Engineer: The target is an acyl carrier protein from Streptomyces: MTTDTTPHSRAYDLLASVLSNKFEVPSEAIVPTATFEQLDLDSLAVVELFVVLTEELGIEVQDGEADPDLTLAGVADLIAEAVKP

The starting nanobody, numbered sequentially along its chain, is: QLQLVESGGGLVQAGGSMRLSCAASGFSDINMMGWHRQAPGKQRELVAKIVRLLARYDDSVKGRFTISRDNTKNTVYLQMNSLKVEDTAVYYCAAGESPMGRSFDYWGQGTQVTVSS

Predicted starting complex, target first:
Amino acid sequence: MTTDTTPHSRAYDLLASVLSNKFEVPSEAIVPTATFEQLDLDSLAVVELFVVLTEELGIEVQDGEADPDLTLAGVADLIAEAVKP
Amino acid sequence: QLQLVESGGGLVQAGGSMRLSCAASGFSDINMMGWHRQAPGKQRELVAKIVRLLARYDDSVKGRFTISRDNTKNTVYLQMNSLKVEDTAVYYCAAGESPMGRSFDYWGQGTQVTVSS
């Protein structure tokens, strides 16, 4: 866990924690450049991941498919931007 | 030329529904779109925004309003259900471009929504 409190780093830390704890993704695979495909997460798992994250953050997931090329850093950016007032 | 064009506003009775649309043209990549509103004598406030597939709502509209986006048309929608008189305002469409869409840089002209009791 980092001491950085920027919205991006908070979103990334939450994302990493959920991947590790709820989806049992190995911690060594959780790096900013990883994609969901590289983590072997199918589309259902990705939807479930976003549901968990959005409940924690008070945002909602709309219908649609996640861009398969999004990295974990990119996802953290989207989350950080969505939670800004 | 960059444009945001709202449509769908008007008069509706309390408890009713209304759907606003906003078409964006001339943009190369829109990261964020959203709706703000301004009631008479009040500051403009965020109603809902969508960043790719992630949406955030003002607490006063959660459960009643739904923002959605059609990325193939760069069009954002606001479905407003269970409308209340206090939802009366001019509603503005807004957009910010990727990847640094930290603010809404582009604004539409606004559409009036009036909710009568």

Analyst: Every structure and outcome here comes from a model's prediction, and none from an experiment.

Engineer: What does A55R/R102H do to the starting nanobody?

Analyst: It is predicted to weaken binding. In the starting design, our reference, A55 in CDR2 shares a backbone hydrogen bond with target E60 and rests against Q62, while R102 in CDR3 sits near the like charge of target K84. Histidine might ease that repulsion, but the variant cannot be placed reliably, so its contacts are unknown.

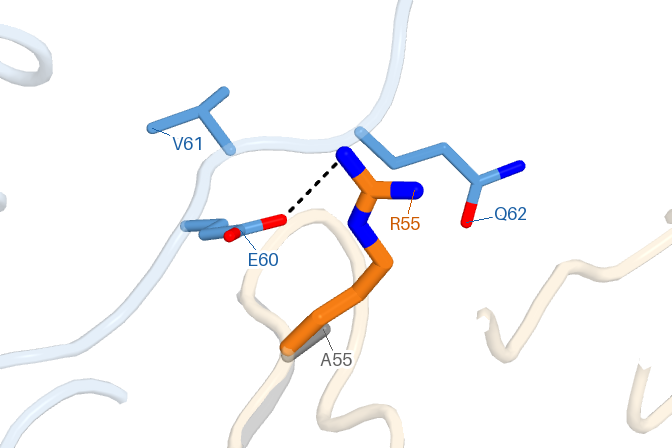
A55R near target E60, V61 and Q62, with the old side chain gray, the new one orange and target residues blue. Each close-up shows one of several predicted models, with close polar atoms joined by dashes; the discussion ignores those that don't recur across predictions.

Engineer: How about I50H/R56Y, both in CDR2?

Analyst: Predicted affinity is lower. Binder I50 normally touches target Q62, and R56 lies along the target's tail, hydrogen bonding to the backbone of V83 and K84. With no dependable structure for the variant, either substitution could be responsible.

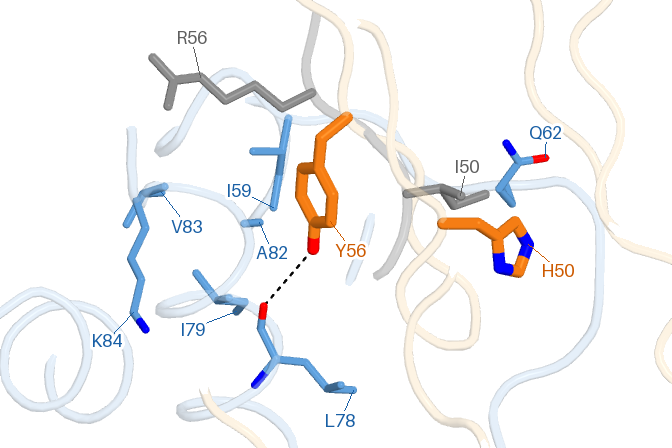
I50H/R56Y with target residues including Q62, A82, V83 and K84.

Engineer: And R52Y/A55D?

Analyst: That design is expected to be a much weaker binder. In the reference, R52 of CDR2 leans on target L78, and A55 pairs with target E60. An aspartate beside that glutamate could be repelled, though the new binding geometry is uncertain and the two effects cannot be separated.

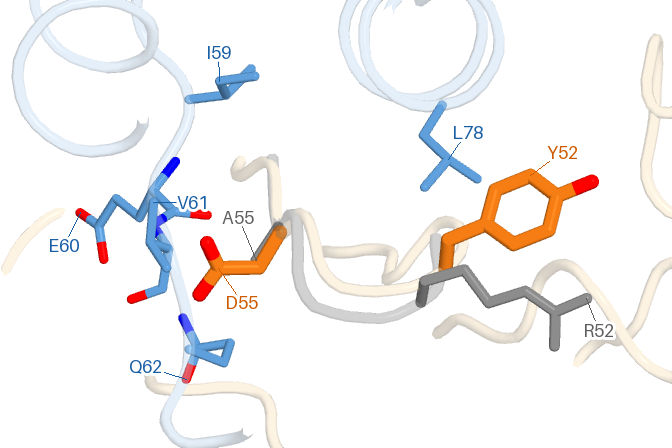
R52Y/A55D overlaid on the reference pose, near target E60, Q62 and L78.

Engineer: What happens with K49Y/R102Q?

Analyst: Predicted affinity is far lower. K49 in CDR2 donates hydrogen bonds to the backbone of target E81 and K84, where a helix ends. Exposed carbonyls at a helix end suit lysine's flexible, positive side chain, and tyrosine may be a poor replacement. The variant has no trustworthy placement, however, and R102Q may contribute.

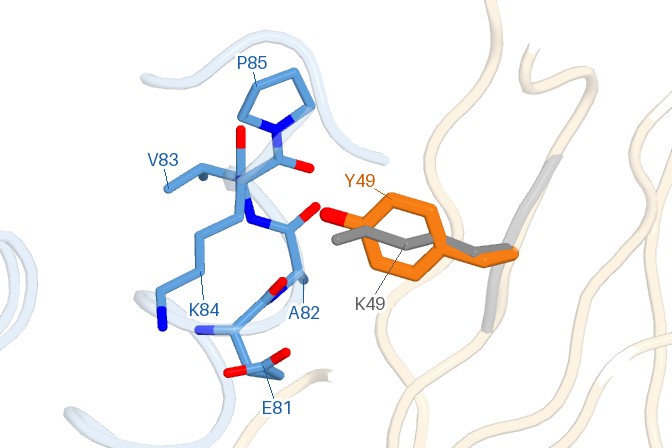
K49Y superimposed on the reference pose, beside target E81 through P85.

Engineer: What about A55T/G101S?

Analyst: This pair is predicted to weaken binding. Threonine adds a polar branch near target E60 and Q62, and serine replaces a CDR3 glycine that only grazes target E81. No clear bound arrangement emerges, so contacts do not explain the loss.

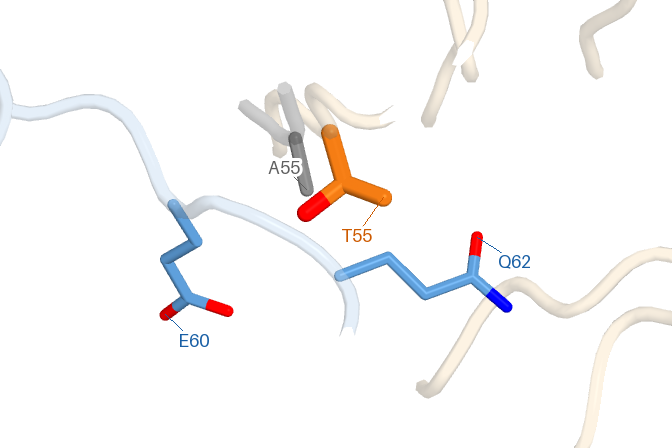
A55T beside target E60 and Q62.

Engineer: How do two leucines fare, K49L/A55L?

Analyst: The design is expected to be a far weaker binder. Leucine's side chain cannot make the hydrogen bonds that binder K49 offers the target backbone. That is a plausible cause, but the variant's position is unresolved, and A55L cannot be judged separately.

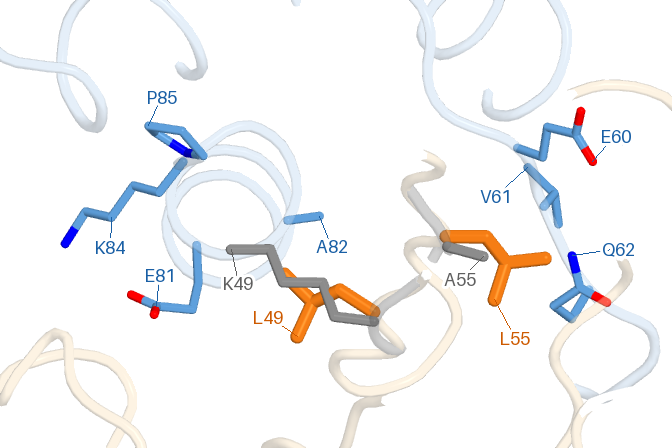
K49L/A55L laid over the reference pose, with target E60, Q62, E81 and K84.

Engineer: And K49M/R56E?

Analyst: Predicted affinity is much lower. Two positive side chains that hydrogen bond to the end of the target are gone, and a negative charge is added against an acidic protein. Either could hurt, although there is no reliable complex to confirm it.

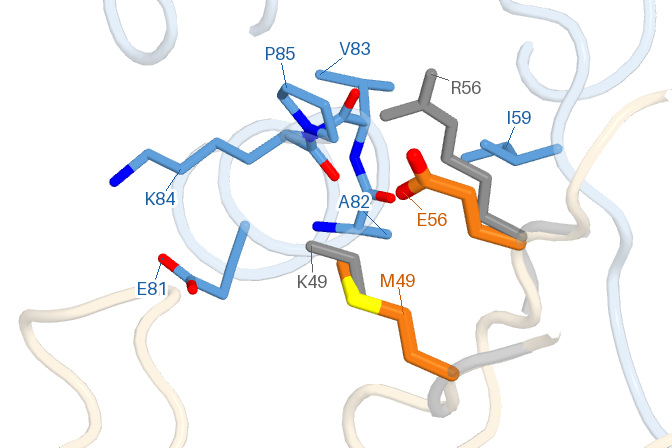
K49M/R56E overlaid on the reference pose, near target I59 and E81 through P85.

Engineer: What does V51L/Y57R give?

Analyst: It is expected to be a weaker binder. In CDR2, V51 fits against target E81 and A82, and Y57 lies against target E60. Arginine might seem a natural partner for that glutamate, but the variant settles into no convincing pose, and the cause stays open.

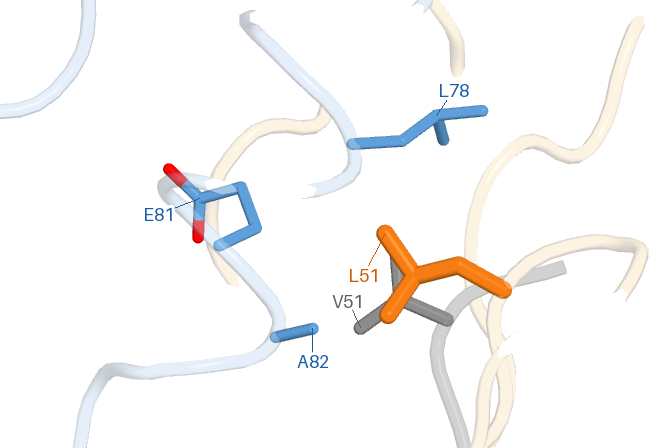
V51L next to target L78, E81 and A82.

Engineer: What about L53N/L54V, also in CDR2?

Analyst: It is predicted to weaken binding sharply. Binder L53 contacts target V61 and pairs backbones with Q62, while L54 nestles among target I59, L78, I79 and A82. Making one leucine polar and shortening the other probably sacrifices hydrophobic contact, though the new arrangement is uncertain.

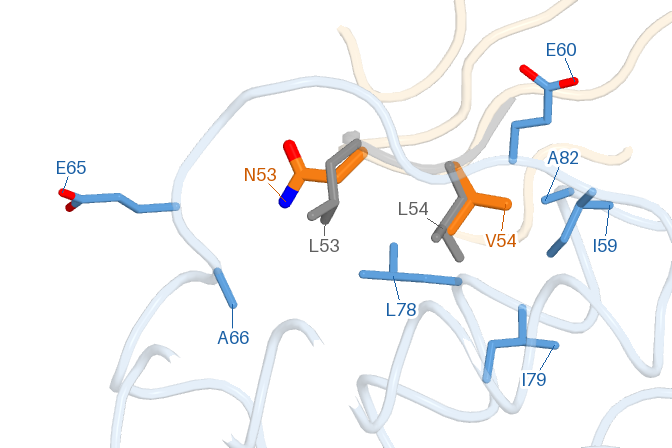
L53N/L54V superimposed on the reference pose, with target residues including I59, L78, I79 and A82.

Engineer: How does A55I/R102K fare?

Analyst: Predicted affinity is far higher, and this design becomes the reference. I55 keeps the backbone bond to target E60 and now packs against both E60 and Q62, whose side chains have nonpolar stems. K102 only brushes target E81 and K84, without arginine's close approach of like charges. Better packing and less repulsion may both contribute.

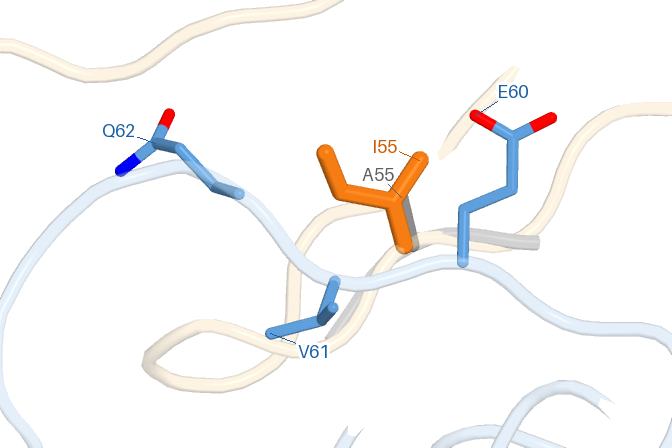
A55I alongside target E60, V61 and Q62.

Engineer: From there, what does R52Y/R56N do?

Analyst: It is predicted to strengthen binding, and both substitutions join the reference. Where R52 touches only target L78, Y52 also reaches F50 and L70 and hydrogen bonds to the D67 backbone, a setting suited to a ring with a polar tip. N56 trades arginine's contacts with the target's tail for packing on I59 and a hydrogen bond to the A82 backbone. Binder L53 gains target G64, while L54 loses target F50. The earlier loss with R52Y/A55D may therefore reflect the aspartate or the different background.

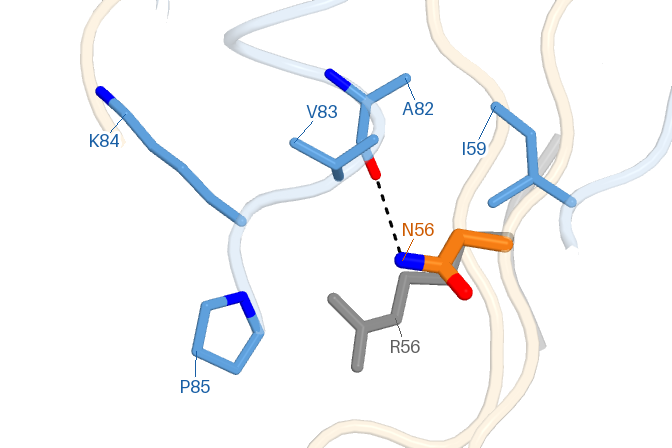
R56N with target I59 and A82 through P85.

Engineer: What about L53I/I55L?

Analyst: Predicted affinity is about the same, so the reference stays. Both backbone bonds, to target Q62 and E60, survive. I53 still touches target F50 and exchanges G64 for V61, L55 adds target V61, and L54 regains target F50. These similar aliphatic side chains appear to do much the same job.

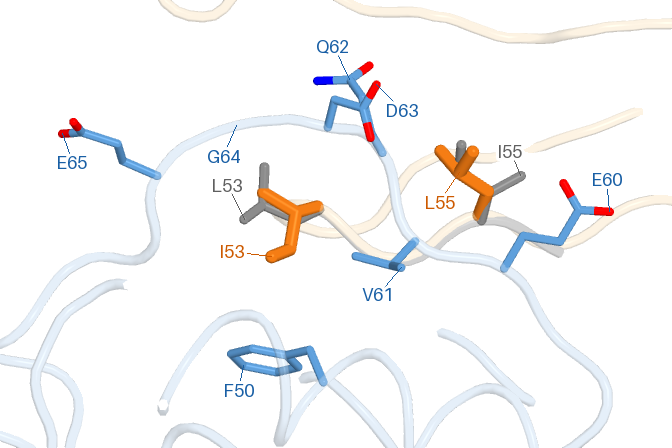
L53I/I55L near target F50 and E60 through E65.

Engineer: And M32R/I55L?

Analyst: This one is expected to be a weaker binder. In CDR1, M32's packing on target E81 gives way to a salt bridge from R32. L55 keeps isoleucine's contacts, and framework R69 gains a hydrogen bond to target Q62. Those contacts do not explain the decline, and they show that a new salt bridge guarantees nothing.

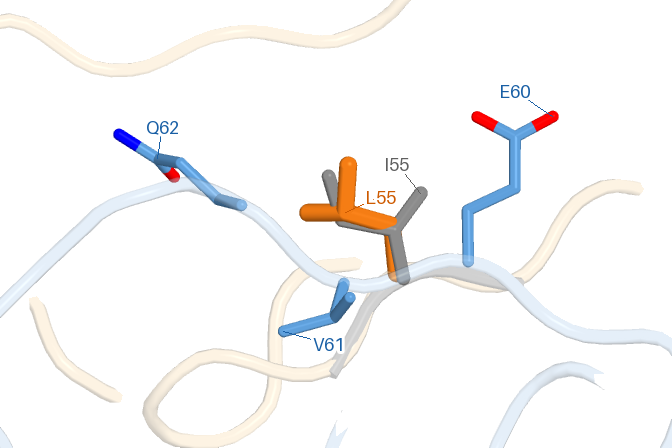
I55L beside target E60, V61 and Q62.

Engineer: What comes of G96A/K102Y in CDR3?

Analyst: Predicted affinity is essentially unchanged, and neither substitution is kept. Binder position 96 has no lasting target contact either way. Y102 rests on target L78 and E81, whereas lysine merely skims E81, but binder M32 loses E81 and L53 loses target F50. The gains and losses may cancel.

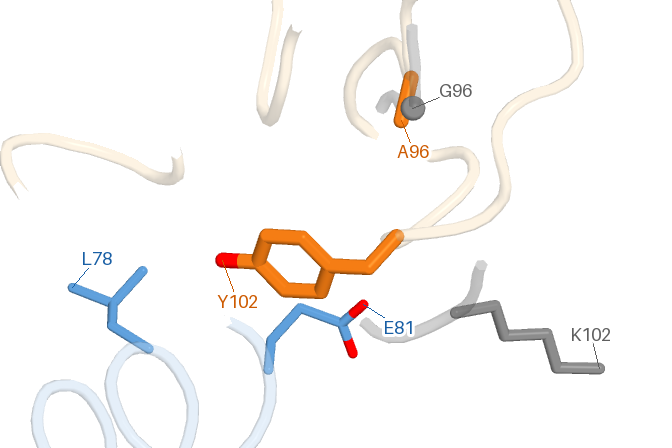
G96A/K102Y with target L78 and E81.

Engineer: How about I50L/L53W?

Analyst: It is predicted to weaken binding greatly. L50 still touches target Q62. W53 keeps its backbone bond and spreads over target F50, A66, L70 and L78, while binder Y52 loses F50, L70 and its hydrogen bond to D67. The bulky tryptophan seems to crowd its neighbor out of that patch, though I50L may also matter.

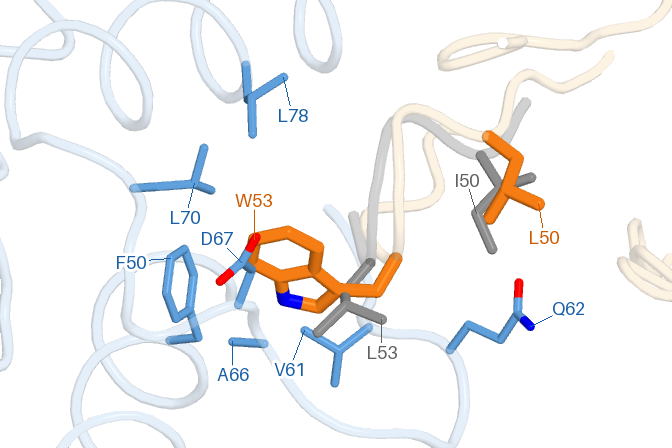
I50L/L53W among target residues including F50, Q62, D67, L70 and L78.

Engineer: What does M32H/I55N do?

Analyst: Predicted affinity is much lower. H32 loses methionine's contact with target E81. N55 retains the backbone bond to target E60 but replaces isoleucine's packing with a hydrogen bond to Q62. Elsewhere, binder Y52 loses target F50 and D67, and R69 loses its backbone hydrogen bond to target Q62. The new polar contact apparently cannot offset this wider loosening.

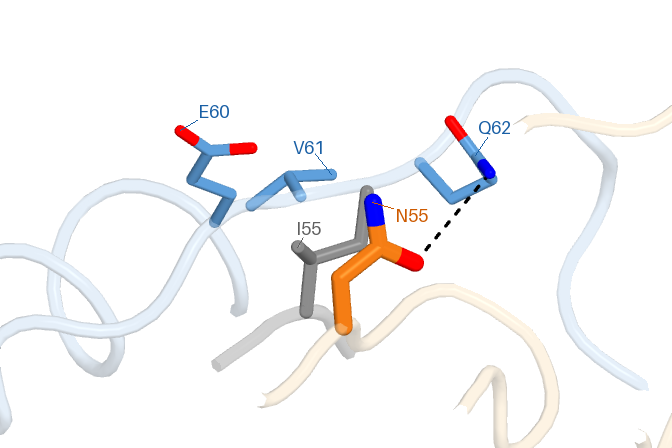
I55N next to target E60, V61 and Q62.

Engineer: And Y52R/N56T?

Analyst: The result is expected to be a far weaker binder. R52 retains only target L78, giving up F50, L70 and the D67 hydrogen bond. T56 still bonds to target A82 but no longer touches I59. Binder L54 picks up target F50 and I59, seemingly too little to compensate. This fits an important role for Y52, although position 56 changes with it.

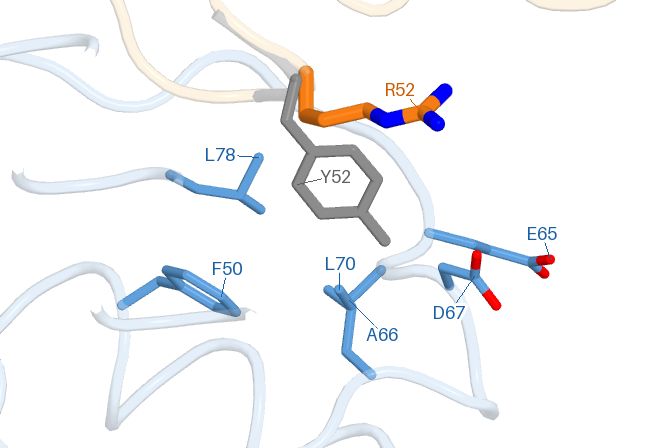
Y52R with target residues including F50, D67, L70 and L78.

Engineer: What about K102Y/S103D?

Analyst: Predicted affinity stays about level, and the reference holds. Y102 again turns lysine's glancing contact into packing on target L78 and E81, while its CDR3 neighbor makes no stable contact as serine or aspartate. Extra contact at this edge appears to add little.

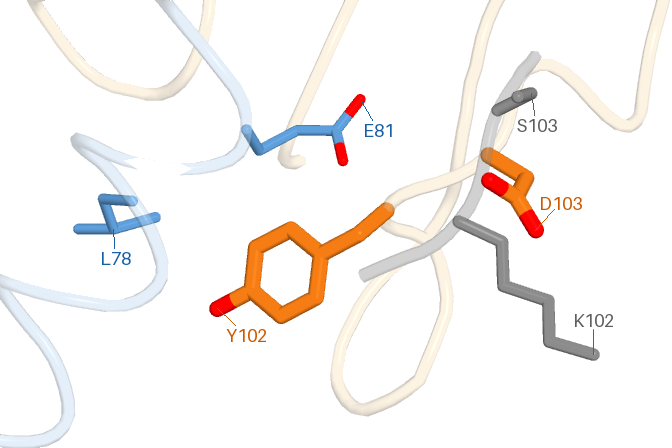
K102Y/S103D with target L78 and E81.

Engineer: Which design is best overall?

Analyst: The one carrying R52Y/A55I/R56N/R102K. It is expected to be a much stronger binder than the start, with moderate confidence in its modelled interface. Its sequence is: QLQLVESGGGLVQAGGSMRLSCAASGFSDINMMGWHRQAPGKQRELVAKIVYLLINYDDSVKGRFTISRDNTKNTVYLQMNSLKVEDTAVYYCAAGESPMGKSFDYWGQGTQVTVSS

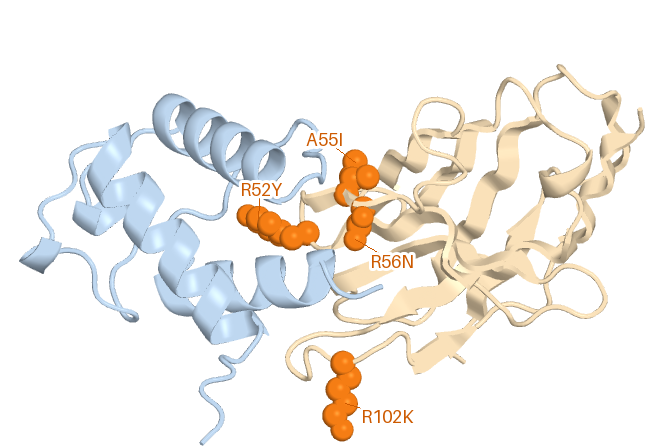
The whole final complex, with the target pale blue, the binder pale orange and the side chains of R52Y/A55I/R56N/R102K as orange spheres.

Engineer: What does this target want from a binder?

Analyst: The predictions favor an interface carried by CDR2, with the caveat that substitutions come in pairs, so individual roles are inferred. Binder positions 53 and 55 pair backbones with target Q62 and E60 and suit leucine or isoleucine. Tyrosine at 52 covers target F50, L70 and L78 while bonding to the D67 backbone. Binder V51 and L54 supply nonpolar contact with the target helix around L78 and A82, and K49 and N56 donate hydrogen bonds to the backbone where it ends. At the edges, the predictions favor keeping binder M32, I50 and Y57, and accept lysine or tyrosine at 102.

They disfavor designs that replace K49, put polar or charged side chains at 55, trade away the hydrophobic bulk at 53 and 54, or crowd Y52 with a large neighbor. Although the target is acidic, predicted affinity seems to depend more on well-fitted packing and hydrogen bonds to its backbone than on added positive charge.